# Nanobody design against an Asticcacaulis DUF4142 protein

Target, the DUF4142 domain-containing protein from Asticcacaulis: MFMSPHNLTALLSNALPFPAAHKFNRSLTGAQFAARASMLNGCAIKLHRLAIERSSRAEVRDYARQMAEAHIWTAEALLTSVQSTHLHVELYQQPDDRHHRRLEALNLVALPDFDYDYIDAQNRLYMELIVLSEQYIETGADKALAFFATNTLSYLSHHLQQFAPLAGADCQ

Starting nanobody, numbered sequentially along the chain: QVQLVESGGGLVRTGGSLRLSCAASGSISRIAGFKWYRQAPGLQREWIATIPRYGPIFYASSVEGRFTGSRENEETVYLYLNNLEPEDTAVYYCEVRDSETGETYWGQGTQVTVSS

Modelled complex:
Amino acid sequence: MFMSPHNLTALLSNALPFPAAHKFNRSLTGAQFAARASMLNGCAIKLHRLAIERSSRAEVRDYARQMAEAHIWTAEALLTSVQSTHLHVELYQQPDDRHHRRLEALNLVALPDFDYDYIDAQNRLYMELIVLSEQYIETGADKALAFFATNTLSYLSHHLQQFAPLAGADCQ
Amino acid sequence: QVQLVESGGGLVRTGGSLRLSCAASGSISRIAGFKWYRQAPGLQREWIATIPRYGPIFYASSVEGRFTGSRENEETVYLYLNNLEPEDTAVYYCEVRDSETGETYWGQGTQVTVSS
């Protein structure tokens, strides 16, 4: 089923298990944004590294390698953005318990299903980053972090739209 | 042996535009991405943009909205400088990183001068 073109954030929000009328009623501090973005970015690196090890398809491994590299650069950019502020926040990339369990579950998926579940896990993780970034853009005060969030939102939103057919093709 | 060549600098009036390029050549195994820096007289070198091979392009807040990076190919990137102001006067440098060795390489720089 093809949906009409919409604001990508609105479209992706409707595709998630979130309520359709989700509002950002509480402000997100720069420290809260940076810490969570760093953790989710670290999850992305681990996720893509798992696909480099587990996927039997060279195109998936090549994709995963490219994306792991992209997230390493994103980590540097986040650190640079934080350093340009007065915030005192430590950036840890270690997954929290929930994301750790998701990564463990993916590692146990049988090979015929691995690539599909990997892309699904990536898309869910990228939606968390998109929602986090949108919240900070709407409510956040730090200009450097707002620019980081804007670039992240734009890239991931475009990226998910561009690769939707790949995920669908594997469902045949 | 890796060579980086920046080009496209010059003299322009306030409000003008320039396109800088950075081209890497030589025995670099795999380019991870490029970074742009600038150094004005008497100041510390300032990071201004990161252009990874893959992923989003990031900008310093001092240039966000005015400068745009783009990828021409794996060995060449551009930095479009728009709405230039006298405080943008600096030598602009690029840095390339080899993703396999972790080595970084710098270009010689290109002078940008913005007159009032």

All structures and binding effects described here are predictions, not measurements.

## 1. Thr50Pro

The starting nanobody has no reliable pose, so the contacts of its CDR2 residue Thr50 are unknown. What does Thr50Pro do?

Predicted affinity decreases, and the starting design remains the current lead. The pose is still uncertain, though proline may disturb the strand leading into CDR2.

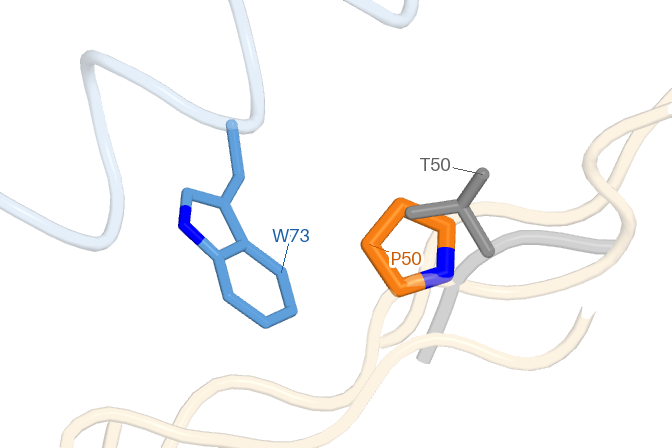
Thr50Pro beside target Trp73, with the old side chain gray, the new one orange and the target blue. Each close-up shows one of several predicted models, with close polar atoms joined by dashes; some don't hold up in repeat predictions, and the text doesn't count them.

## 2. Ile57Asn

Binder Ile57, also in CDR2, likewise has no known partner. How does Ile57Asn fare?

The predicted gain is large, and this mutant becomes the current lead. A defined pose appears, with Asn57 just brushing target Asn151. So slight a contact hardly explains the gain; the polar side chain may instead help CDR2 settle.

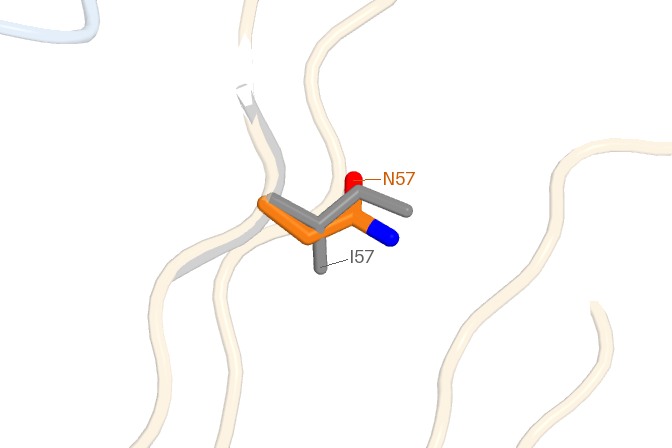
Ile57Asn, with no target residue near enough to draw.

## 3. Gly55Lys + Phe58Ser

In CDR2, Gly55 grazes target Ala70 and Tyr155, while Phe58 rests against target Thr74, Ala77, Phe148 and Asn151. What follows from Gly55Lys + Phe58Ser?

Predicted affinity decreases sharply, and the mutant cannot be placed reliably. Lost aromatic packing, crowding by lysine or both could be responsible.

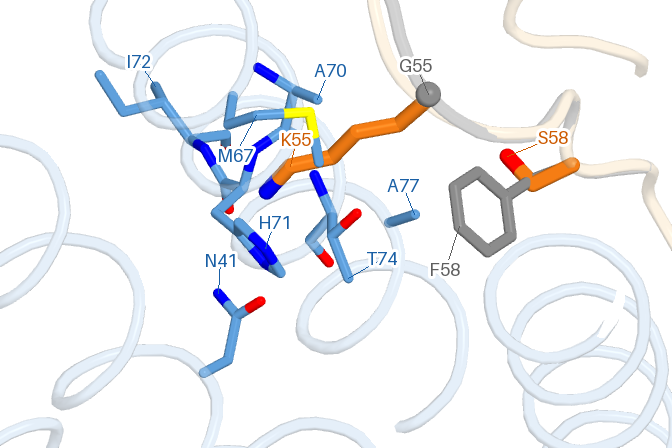
Gly55Lys + Phe58Ser laid onto the earlier pose, near target residues including Ala70, Thr74 and Ala77.

## 4. Ala32Ser

Ala32 in CDR1 touches target Trp73 and hydrogen-bonds to it through the backbone. What does the added hydroxyl of Ala32Ser do?

It brings a large predicted gain and is carried forward. Ser32 keeps both interactions, adds another hydrogen bond to Trp73 and reaches target Glu69, while binder Pro56 now meets target Asn151. A small polar group seems to suit the edge of the tryptophan.

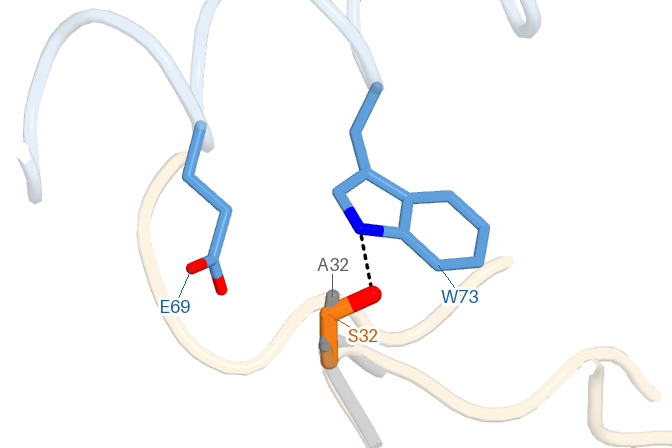
Ala32Ser with target Glu69 and Trp73.

## 5. Arg30Ser + Asp98Glu

Neither Arg30 in CDR1 nor Asp98 in CDR3 consistently touches the target. Does Arg30Ser + Asp98Glu matter?

Predicted affinity increases, and both changes join the current lead. Neither new residue makes a lasting contact, so the interface offers no explanation. Loop shape or overall charge might be involved, and neither change can be credited alone.

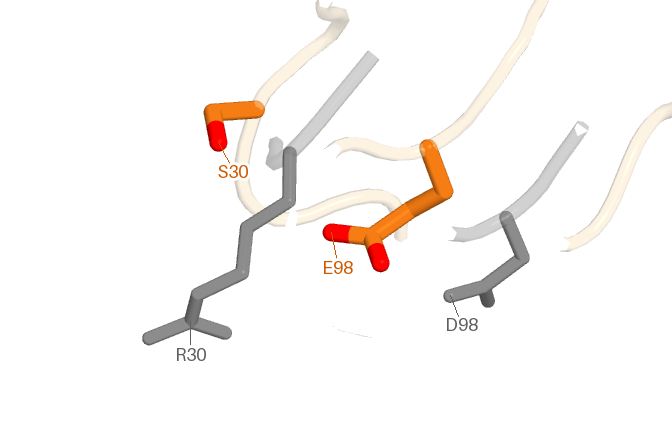
Arg30Ser + Asp98Glu, with no target residue close enough to show.

## 6. Pro52Gly + Arg97Gly

Pro52 in CDR2 and Arg97 in CDR3 both lie against target Trp73, and Arg97 forms a salt bridge with target Glu76. How does Pro52Gly + Arg97Gly compare?

The result is a large predicted loss. Gly52 only skims Trp73 and Gly97 has no steady partner, although binder Arg53 gains packing against target Glu69. Likely causes include weaker enclosure of Trp73, the missing salt bridge and floppier loops.

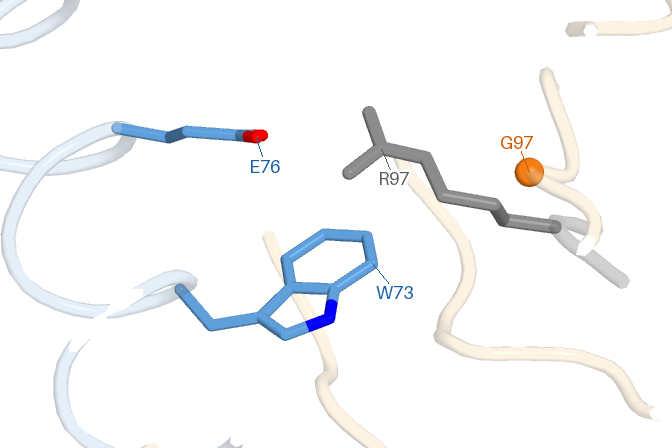
Arg97Gly with target Trp73 and Glu76.

## 7. Phe58Pro

Binder Phe58 still covers target Thr74, Ala77, Phe148 and Asn151. What happens with Phe58Pro alone?

Predicted affinity decreases steeply, and no dependable pose remains. Together with mutant 3, this suggests that the ring anchors the binder on a largely nonpolar patch, though proline may also distort the backbone.

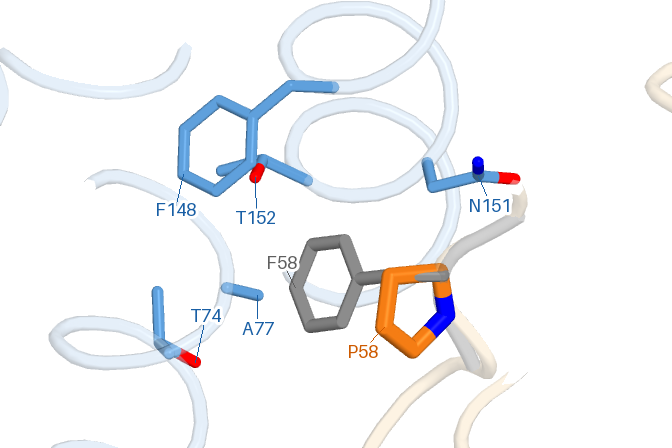
Phe58Pro laid onto the earlier pose, with target Thr74, Ala77, Phe148, Asn151 and Thr152.

## 8. Ser32Met

In the current lead, Ser32 shows only its packing and backbone hydrogen bond with target Trp73. What does Ser32Met bring?

A large predicted loss follows. Met32 retains both interactions and touches target Glu69, and binder Asn57 gains a backbone hydrogen bond to target Asn151. These contacts do not account for the loss; methionine may be too bulky for a site that accepts alanine and favors serine.

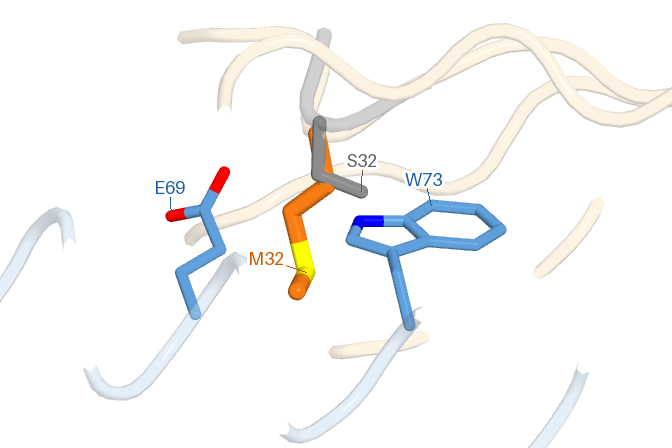
Ser32Met with target Glu69 and Trp73.

## 9. Tyr59Asn

Tyr59 in CDR2 makes glancing contact with target Asn151. How does the design respond to Tyr59Asn?

Predicted affinity is about unchanged, so the current lead keeps its tyrosine. Asn59 lightly touches target Phe147 and Asn151, and binder Asn57 again gains its backbone hydrogen bond. This peripheral ring apparently contributes little.

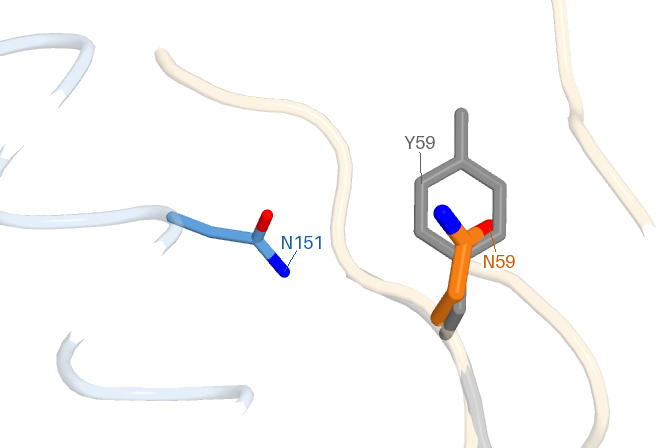
Tyr59Asn with target Asn151.

## 10. Lys35Ala + Tyr54Ser

Lys35 in CDR1 leans on target Trp73 and pairs with target Glu76. Tyr54 in CDR2 lies across target Gln66, Glu69 and Ala70. What comes of Lys35Ala + Tyr54Ser?

Predicted affinity decreases greatly. Ala35 still touches Trp73 but cannot form the salt bridge, and Ser54 makes only a hydrogen bond to Gln66. The pose shifts: binder Ser32 and Pro52 lose their packing with Trp73, while binder Ser32, Trp47 and Pro56 meet target Glu69, Ala77 and His158, respectively. Either change could have loosened the original fit.

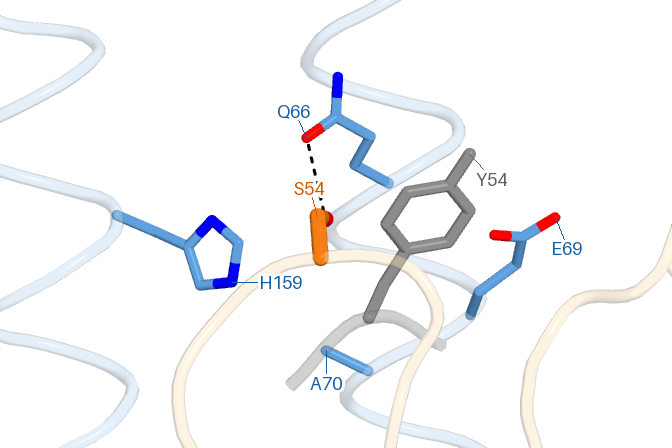
Tyr54Ser with target Gln66, Glu69, Ala70 and His159.

## 11. Gly55Glu

Binder Gly55 sits just within reach of target Ala70 and Tyr155. What is the effect of Gly55Glu?

The predicted loss is large, and the pose becomes uncertain. This single change suggests that the site has little room for a side chain, or that the loop needs a backbone shape that glycine adopts most easily.

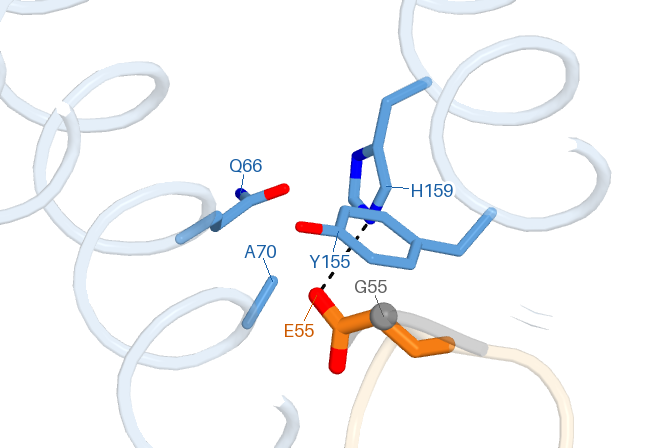
Gly55Glu with target Gln66, Ala70, Tyr155 and His159.

## 12. Arg53Ser + Tyr54Gln

In CDR2, Arg53 forms a salt bridge with target Glu69, and Tyr54 contacts target Gln66, Glu69 and Ala70. How does Arg53Ser + Tyr54Gln perform?

Predicted affinity decreases. Ser53 hydrogen-bonds to Glu69, and Gln54 keeps all three of the tyrosine's partners. A neutral hydrogen bond may be worth less than the charge pair, or a flexible amide less than the ring; this mutant cannot separate the two.

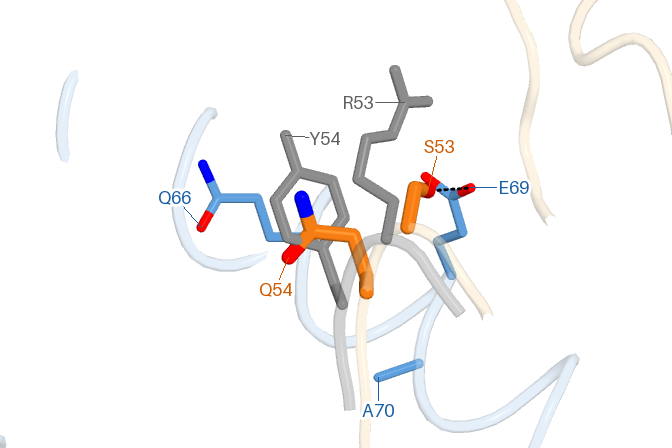
Arg53Ser + Tyr54Gln with target Gln66, Glu69 and Ala70.

## 13. Thr50Lys + Gly55Ser

Binder Thr50 sits against target Trp73, and binder Gly55 skirts target Ala70 and Tyr155. Where does Thr50Lys + Gly55Ser take the design?

It produces a large predicted loss. Lys50 stretches across target Trp73, Glu76, Ala77 and Thr80, and Ser55 presses on Tyr155. Binder Ser32 regains its extra contacts from mutant 4, and binder Tyr54 adds a backbone hydrogen bond to target His159.

However, binder Tyr54, Phe58 and Ser61 lose their packing with target Ala70, Thr74 and Phe147, respectively. Added bulk at either position may pry the established interface apart.

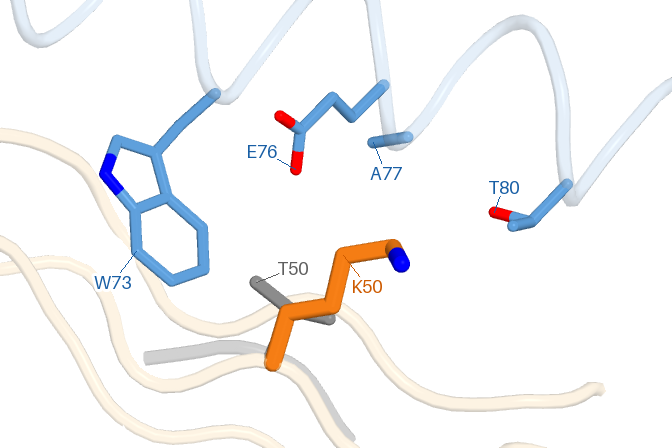
Thr50Lys with target Trp73, Glu76, Ala77 and Thr80.

## 14. Pro56Leu

Pro56 in CDR2 rests on target Asn151 and Tyr155. What does Pro56Leu do?

Predicted affinity decreases markedly. Leu56 keeps Tyr155 but trades Asn151 for target Ser154 and His158, while binder Tyr54 slips off target Ala70. Proline's rigid ring probably holds the loop in a shape that leucine cannot maintain.

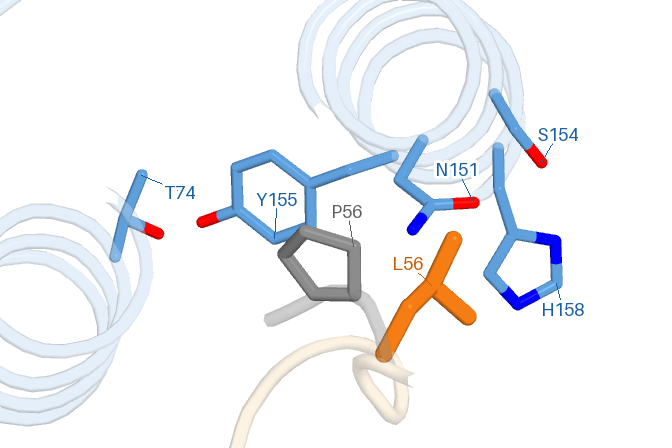
Pro56Leu with target Thr74, Asn151, Ser154, Tyr155 and His158.

## 15. Tyr54Ile

Binder Tyr54 spans target Gln66, Glu69 and Ala70. How does Tyr54Ile fare by itself?

There is a large predicted loss. Ile54 keeps Gln66 and Ala70 but misses Glu69, which binder Ser32 now touches, and binder Asn57 gains a backbone hydrogen bond to target Asn151. A broad, flat ring probably covers this helix better than a branched chain, consistent with the predicted losses in both earlier mutants lacking Tyr54.

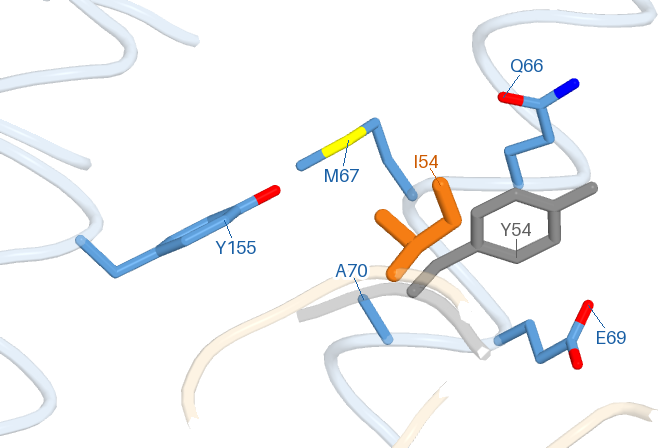
Tyr54Ile with target Gln66, Met67, Glu69, Ala70 and Tyr155.

## 16. Gly33Ser

Gly33 in CDR1 makes faint contact with target Trp73. What happens with Gly33Ser?

Predicted affinity decreases sharply, and the mutant has no trustworthy pose. Even a small side chain may crowd Trp73 or reshape the loop beside it.

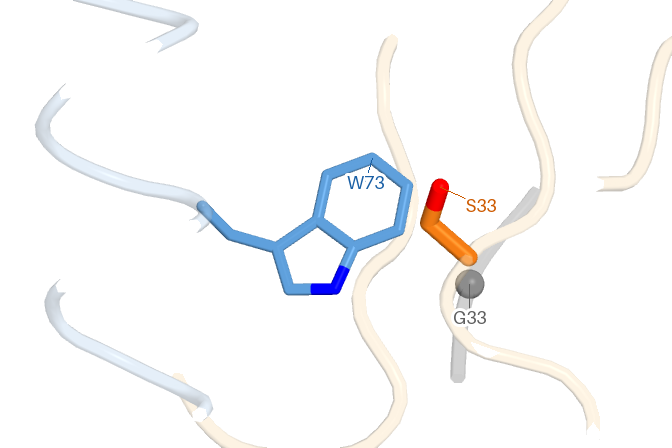
Gly33Ser laid onto the earlier pose, with target Trp73.

## What this target wants from a binder

The best design overall is mutant 5, which carries Arg30Ser + Ala32Ser + Ile57Asn + Asp98Glu. It has a confidently modelled interface and a large predicted gain over the start.

Its sequence: QVQLVESGGGLVRTGGSLRLSCAASGSISSISGFKWYRQAPGLQREWIATIPRYGPNFYASSVEGRFTGSRENEETVYLYLNNLEPEDTAVYYCEVRESETGETYWGQGTQVTVSS

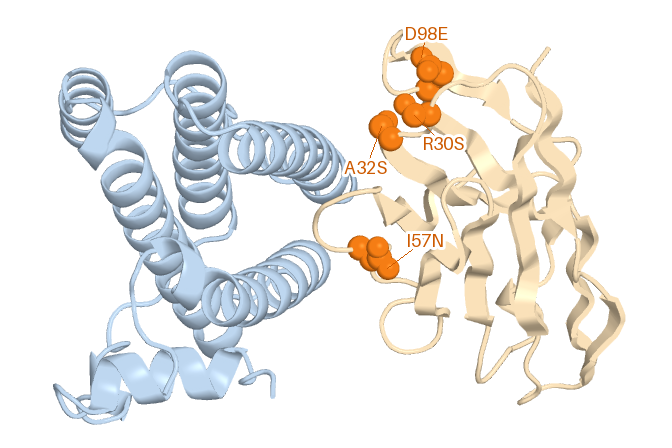
The final complex, with the target pale blue, the binder pale orange and side chains that differ from the start as orange spheres.

The predictions favor a binder that surrounds Trp73 on the target's helical surface, here with Ser32, Lys35, Thr50, Pro52 and Arg97. Small, polar serine does best of the residues tried at position 32. Positive side chains match the nearby acids: binder Lys35 and Arg97 pair with target Glu76, and binder Arg53 with target Glu69. Each was replaced only alongside another change, so its individual value is uncertain.

In CDR2, the predictions favor aromatic rings at 54, over target Gln66, Glu69 and Ala70, and at 58, over target Thr74, Ala77, Phe148 and Asn151. They also favor proline at 56 and asparagine over isoleucine at 57, while position 59 tolerates a smaller residue. The framework completes the rim, with Trp47 on target Thr80, Ser61 on target Ala144 and Phe147, and Glu64 on Phe147, though none of these three was varied.

The predictions argue against adding side chains at binder Gly33 or Gly55, putting bulk at 32, removing either aromatic ring or replacing Pro56. Neither mutant that replaces Thr50 is favored. Extra contacts alone are a poor guide, since several mutants gain them and still show large predicted losses.